# A nanobody against a Bacteroidota DUF1573 protein

The binder covers a patch of strands and neighboring loops on a DUF1573 domain-containing protein from a Bacteroidota bacterium. This surface mixes hydrophobic side chains, exposed backbone and positive charges. Every structure and outcome here is computed, not measured.

Target: MRSIVFCLLIFLSYSCFRAEGGKGGEDTKDETKPPVLEFARLTHHFGDVNQGEKVACRFIYRNAGGSDLVIHSAVASCGCTVPSFSREPLPPGGEESMEVVFDTAGRSGKQVKTIYVRSNASNNPVVLTIHAKVVLK

Starting nanobody: QVQLQESGGGLVQAGGSLRLSCAASGNIPSFDFMGWYRQAPGKEREFVAGIFNDEIAYADSVKGRFTISRDNAKNTVYLQMNSLKPEDTAVYYCAASDGSLDREYWGQGTQVTVSS

The predicted pose of the binder on its target:
């Protein structure tokens, strides 16, 4: 009887490595671990877009760390590029998206825009990139 | 008008070092961003390193080997490139932006060639 209770207490130490039988995710909360901002991809290609269009994409990210993730800012390399994000704390294993809108007015040819994402994560800042070829009409 | 001029490119053997400079001239605004991009033959232009206000970011491929710095009195940004690899061969472009006014400035580029 006491061995079963002792084994249950030991399982608390395993929750940092992998959640087995856990609900909804593989990450577990560990307040000693910092948050980690992890994007599914760092680059988006719009391809050919007509000048004057506004185009949008989503960058999916998750908190791969052990404590709540808070995005502090997302700053683009020009005002033509506008990121949008939640400022609410994202718990460990949580997932969100950052929407990026690119306004092609007054631009032509190949475009590269950079978004700098700052957070309370240890891997700060994170750099995102969008590419487009703006064609004239 | 603002002009950006890169210098310091050249040919170097793998493991070597180069220091790039980018000087801004003309009616220089307050830049929100100054930094470096590169474009290898047949590839898209990619971010290398940048300074947003007082904060520095690097592409993962150059972290620990490249160091960006800025001299505000000279309106100049530098890229110290150490432990160079053939994969670092590209045209390096200086970029700056006055982000609140939606103005971007690009240099003409400087060639960096790393031989094996």
């Amino acid at each position: 009887m006491r061995s079963i209770v002792f084994c249950l207490l030991i399982f608390l130490s395993y929750s940092c490595f992998r959640a087995e039988g856990g609900k909804g995710g593989e990450d577990t909360k560990d307040e000693t671990k910092p948050p980690v901002l992890e994007f599914a991809r760092l680059t988006h290609h719009f391809g050919d877009v007509n000048q004057g269009e506004k185009v949008a994409c989503r960058f999916i990210y998750r908190n791969a760390g052990g404590s709540d993730l808070v995005i502090h800012s997302a700053v683009a390399s020009c005002g033509c590029t506008v990121p949008s994000f939640s400022r609410e704390p994202l718990p460990p294993g949580g997932e969100e998206s950052m929407e990026v809108v690119f306004d092609t007015a007054g631009r032509s040819g190949k475009q590269v825009k950079t978004i700098y994402v700052r957070s309370n994560a240890s891997n700060n800042p994170v750099v995102l990139t969008i590419h487009a070829k703006v064609v004239l009409k | 008008q603002v002009q950006l001029q890169e210098s310091g490119g050249g040919l170097v053997q793998a493991g070597g070092s180069l220091r790039l400079s980018c000087a801004a001239s003309g009616n220089i605004p307050s830049f929100d961003f100054m930094g470096w991009y590169r474009q290898a033959p047949g590839k898209e232009r990619e971010f290398v390193a940048g300074i947003f206000n007082d904060e520095i970011a690097y592409a993962d491929s150059v972290k620990g080997r490249f160091t960006i710095s800025r001299d505000n009195a000279k309106n100049t940004v530098y890229l110290q490139m150490n432990s160079l690899k053939p994969e670092d061969t590209a045209v390096y472009y200086c970029a700056a932006s006055d982000g609140s006014l939606d103005r971007e400035y690009w240099g003409q580029g400087t060639q960096v060639t790393v031989s094996s």

Numbering runs sequentially along each chain, without an antibody scheme. Each variant is made from the baseline, the best design so far, and compared with it.

## The CDR loops around target Tyr116 and Arg107

Is a gain, a loss or no change predicted from methionine in place of Phe52 and tryptophan in place of Glu55? In CDR2, Phe52 rests on target Val75, Ser77 and Tyr116, while Glu55 forms a salt bridge with target Arg118.

No real change is predicted, so the baseline stays. Methionine keeps the same partners, and tryptophan lies against Arg118 without a salt bridge, suggesting that the charge pair is replaceable.

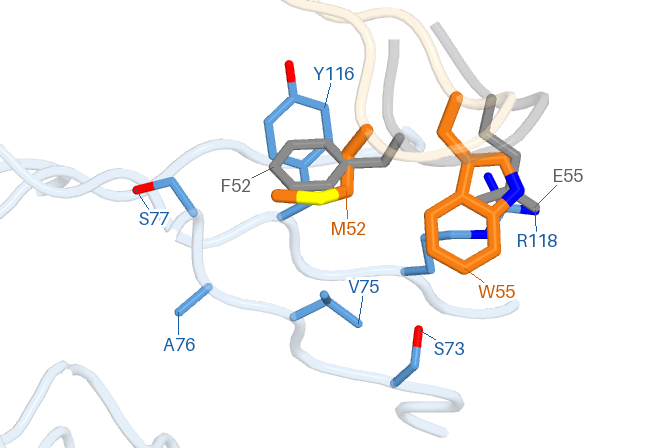
Methionine at 52 and tryptophan at 55 near target Val75, Tyr116 and Arg118, with old side chains gray, new ones orange and target residues blue. Here and below, any dashes link polar atoms that lie close in one sampled model; a bond that most other predictions lack is treated as absent in the text.

Is predicted binding better with leucine in place of Phe52 and phenylalanine in place of Gly99? Phe52 meets target Val75, Ser77 and Tyr116; Gly99, in CDR3, makes a backbone hydrogen bond with target Gly79.

Yes, far better, and this becomes the baseline. Leu52 retains Val75 and Tyr116, while Phe99 trades the hydrogen bond for packing on target Ser77 and Cys78. Binder Gly50 gains a backbone hydrogen bond to Tyr116, and binder Asp102 stops packing on target Cys80. Added nonpolar contact may explain the gain, but neither substitution can be credited alone.

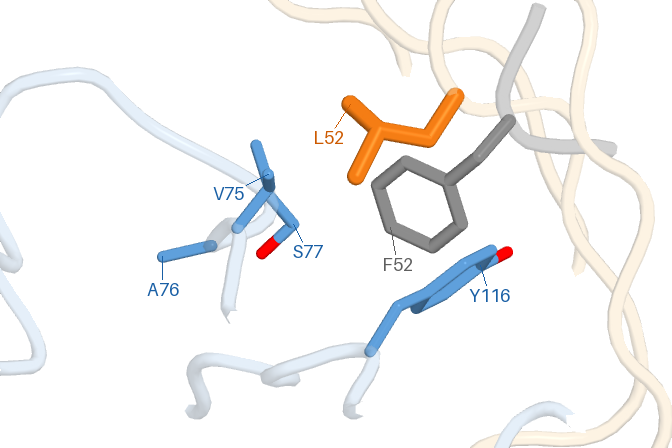
Leucine in place of Phe52, beside target Val75, Ala76, Ser77 and Tyr116.

With lysine in place of Ile51 and glutamine in place of Glu55, should we expect improvement? Ile51 only grazes target Tyr116; Glu55 now lies against target Tyr116, Arg118 and Pro125, keeping its salt bridge.

No, expect a decline. Lys51 remains marginal, and Gln55 touches only Arg118, without charge pairing. Reduced packing or a disturbed CDR2 could be responsible.

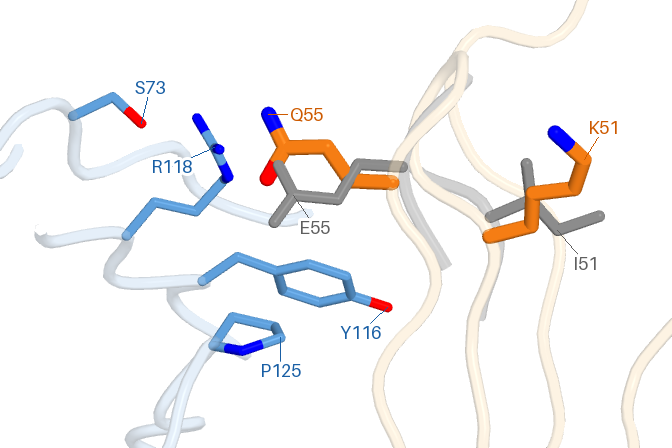
Glutamine at 55 and lysine at 51, with target Tyr116, Arg118 and Pro125.

Which is predicted to bind more strongly, the baseline or a variant with serine in place of Asp102? This CDR3 aspartate forms a salt bridge with target Arg107.

The baseline, by a wide margin. Short, neutral serine hardly reaches Arg107, so the lost charge pair is the likely cause.

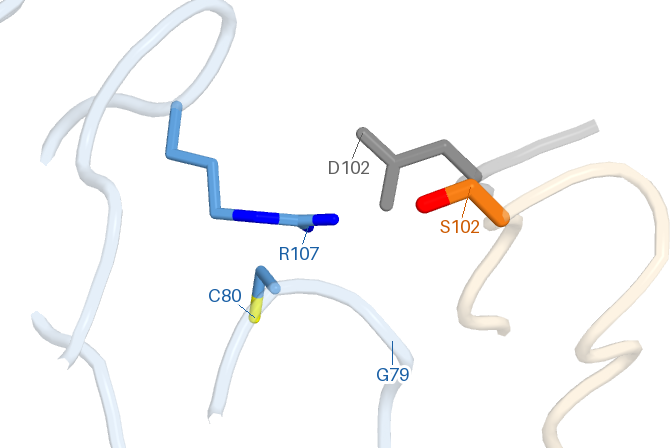
Serine in place of Asp102, near target Gly79, Cys80 and Arg107.

Could glutamate in place of Phe33 and valine in place of Leu52 boost binding? Phe33, in CDR1, sits against target Ser77, and Leu52 against target Val75 and Tyr116.

No, they are predicted to reduce it. Glu33 packs on and hydrogen-bonds to Tyr116, but the shorter Val52 misses Val75. Binder Phe99 shifts from target Cys78 to Val75, and binder Gly50 loses its hydrogen bond. The new polar contact may not repay the disturbed packing.

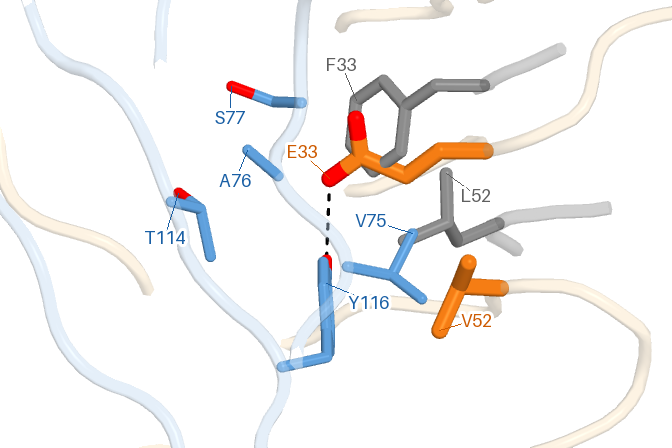
Valine at 52 and glutamate at 33, near target Val75, Ser77 and Tyr116.

## The CDR2 flank and the acidic end of CDR3

Should we predict a gain or a loss from methionine in place of Tyr58 and aspartate in place of Glu104? Tyr58 brushes target Val127; Glu104 packs on target Cys78 and forms salt bridges with target Arg107 and Lys113.

A large predicted loss. Met58 still only brushes Val127, while Asp104 keeps both salt bridges but leaves Cys78. Either the shorter acid or the missing ring could be to blame.

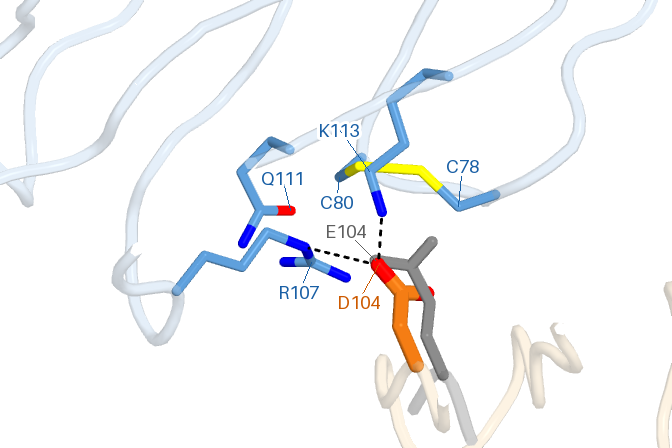
Aspartate in place of Glu104, with target Cys78, Arg107 and Lys113.

Does modelled binding improve with phenylalanine in place of Ile51 and asparagine in place of Asp102? Ile51 lightly touches target Tyr116, and Asp102 pairs with target Arg107.

No, it worsens. Phe51 finds no steady partner, binder Gly50 loses its hydrogen bond, and Asn102 offers Arg107 a neutral hydrogen bond. As with serine, losing the charge probably hurts, though position 51 may contribute.

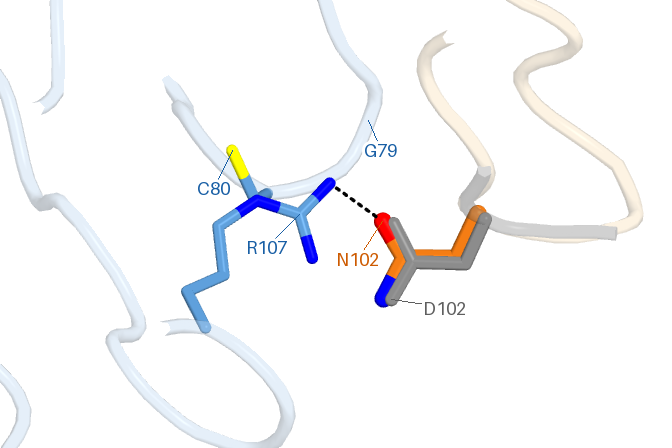
Asparagine in place of Asp102, near target Gly79, Cys80 and Arg107.

If we put valine in place of Ile56, should we expect a better binder? This CDR2 residue makes glancing contact with target Tyr116 and Pro125.

No, a decline is expected. Valine, one carbon smaller, skims only Pro125. So small a contact change does not readily explain the result.

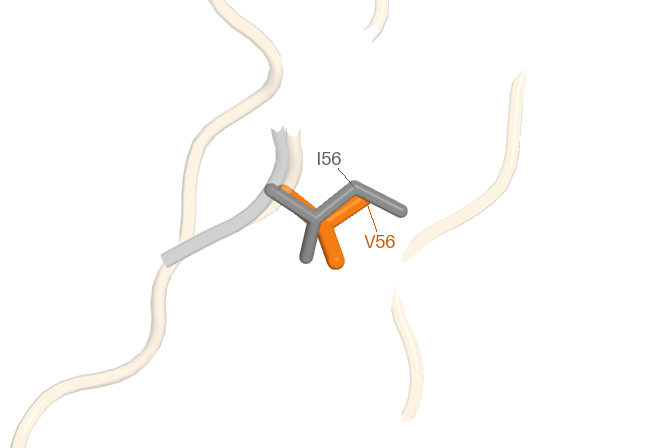
Valine in place of Ile56, with no target residue close enough to draw.

How does a variant with leucine in place of Ala57 and threonine in place of Ser97 rank against the baseline? Ala57 nestles against target Tyr116 and Pro125; Ser97 hydrogen-bonds to the backbone of target Ser77.

The baseline is predicted to bind far more strongly. Both new residues keep those contacts, but binder Phe33 moves from Ser77 to Tyr116 and binder Gly50 loses its hydrogen bond. Extra bulk at either position may unsettle a close fit.

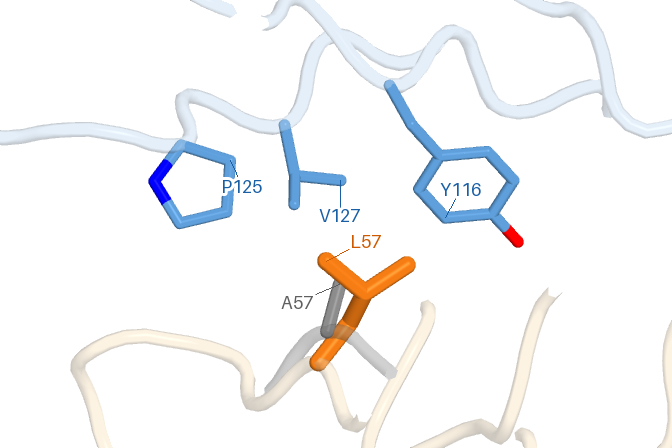
Leucine in place of Ala57, beside target Tyr116, Pro125 and Val127.

Might asparagine in place of Tyr58 and aspartate in place of Glu104 strengthen binding? Tyr58 borders target Val127, while Glu104 engages target Cys78, Arg107 and Lys113.

No, predicted binding falls sharply. Asn58 has no stable contact, yet Asp104 keeps all three partners. Losing Cys78 therefore cannot explain both declines with Asp104, and the tyrosine's removal is a plausible shared cause.

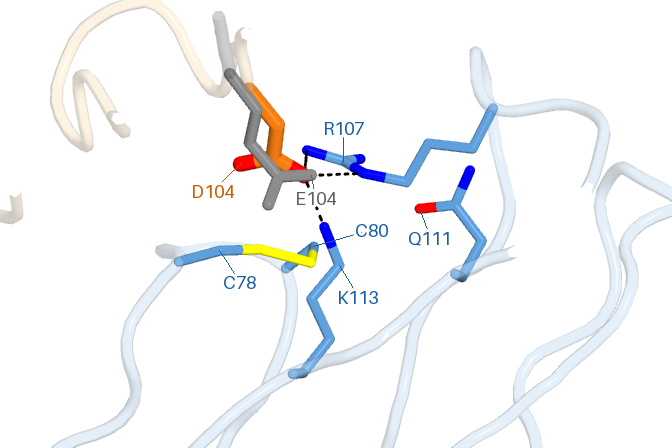
Aspartate in place of Glu104, near target Cys78, Arg107 and Lys113.

Is the forecast a gain or a loss for leucine in place of Ile51 and valine in place of Tyr58? The old residues just reach target Tyr116 and Val127, respectively.

The forecast is a loss. Leu51 stays marginal and Val58 has no lasting contact. Little changes at the interface, so these positions may instead support the binder's shape.

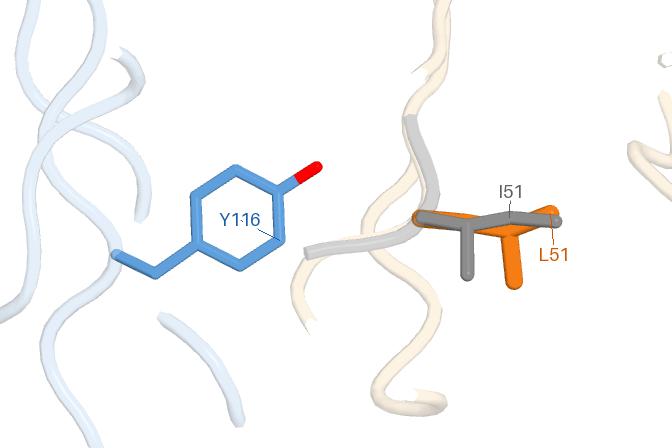
Leucine in place of Ile51, with target Tyr116.

Is predicted binding better with only leucine in place of Tyr58, the residue at the edge of target Val127?

No, it is far worse. Leucine makes no steady target contact, but losing so faint a touch hardly accounts for the drop. This isolated substitution suggests that Tyr58 matters in itself, perhaps by bracing CDR2.

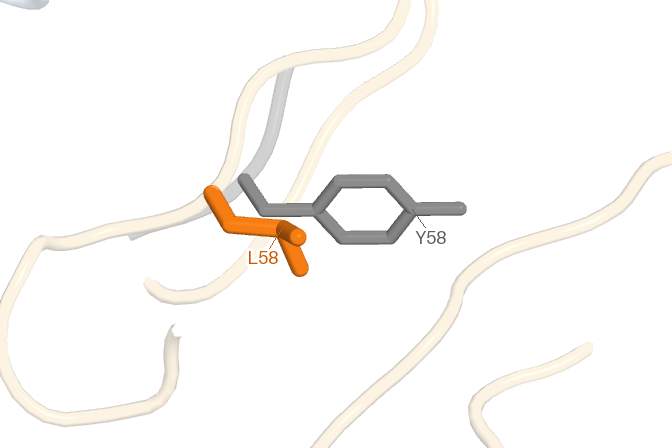
Leucine in place of Tyr58, with no target residue near enough to draw.

## CDR2 over target Val75, Tyr116 and Arg118

Should we expect improvement from isoleucine in place of Glu55? The glutamate lies across target Tyr116, Arg118 and Pro125 and pairs its charge with Arg118.

Yes, improvement is expected, and this becomes the baseline. Ile55 packs on Tyr116 and Arg118, although the salt bridge goes and binder Ala57 loses touch with Pro125. A compact hydrophobe probably suits the tyrosine ring and arginine's carbon chain. The earlier tryptophan and glutamine, each with a second substitution, packed only on Arg118.

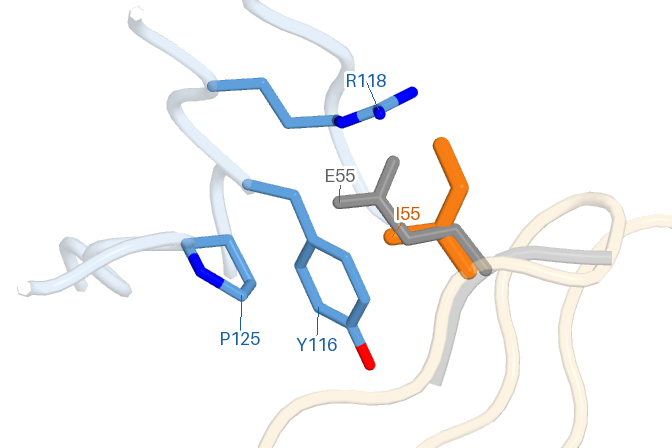
Isoleucine in place of Glu55, beside target Tyr116, Arg118 and Pro125.

Which should bind more strongly, the baseline or a variant with leucine in place of Asn53 and serine in place of Asp98? Neither Asn53 in CDR2 nor Asp98 in CDR3 contacts the target consistently.

The variant is predicted to be stronger and is carried forward. Leu53 grazes target Val75, Ser98 still has no steady partner, and binder Leu52 extends its packing to target Ala76 and Ser77. Better seating of CDR2 is plausible, though either substitution could be responsible.

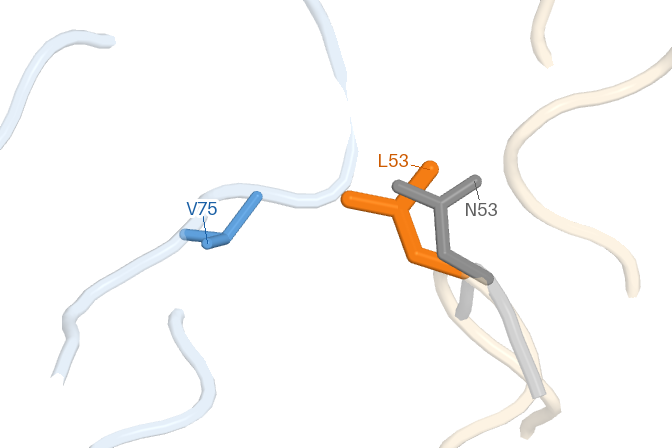
Leucine in place of Asn53, near target Val75.

Could tyrosine in place of Gly50 raise affinity? This CDR2 glycine makes a backbone hydrogen bond with target Tyr116.

No, predicted binding is far poorer, and the baseline stays. The variant has no reliably modelled binding position, so its contacts are unknown. A large ring probably cannot fit where the backbone approaches the target so closely.

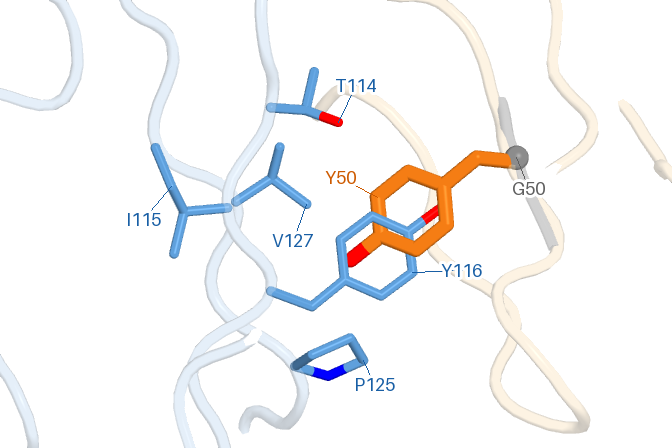
Tyrosine in place of Gly50, laid onto the earlier design's pose near target Thr114, Tyr116 and Val127.

## What the target wants

The best design carries Leu52, Leu53, Ile55, Ser98 and Phe99. It is predicted to bind far better than the starting nanobody, with a confidently modelled interface.

Final nanobody: QVQLQESGGGLVQAGGSLRLSCAASGNIPSFDFMGWYRQAPGKEREFVAGILLDIIAYADSVKGRFTISRDNAKNTVYLQMNSLKPEDTAVYYCAASSFSLDREYWGQGTQVTVSS

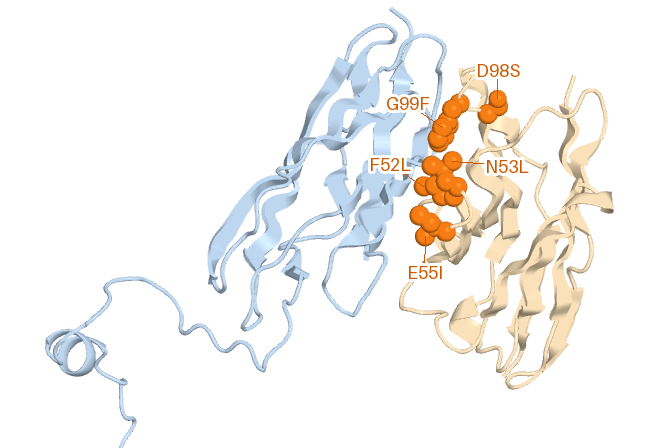
The final complex, with the target pale blue, the binder pale orange and side chains that differ from the start as orange spheres.

The predictions favor nonpolar packing along target Val75 to Cys78 and around Tyr116 and Arg118, supplied by binder Leu52, Ile55 and Phe99, with Phe33 alongside. Of those three substitutions, only Ile55 has its own isolated test. They also favor acids facing target Arg107 and Lys113: Asp102 has direct support, while Glu104 is never varied alone.

Close approaches appear to need small binder residues, especially Gly50 and possibly Ala57 and Ser97. In the binder's untested framework, Tyr37 and Trp106 cover target Val112, Phe47 meets target Thr114, Tyr116 and Val127, and Glu44 hydrogen-bonds to target His45 and His131.

On these predictions, avoid bulk at binder position 50, a neutral residue at 102, and replacing Tyr58, Ile56 or perhaps Ile51 simply because they make little contact with the target.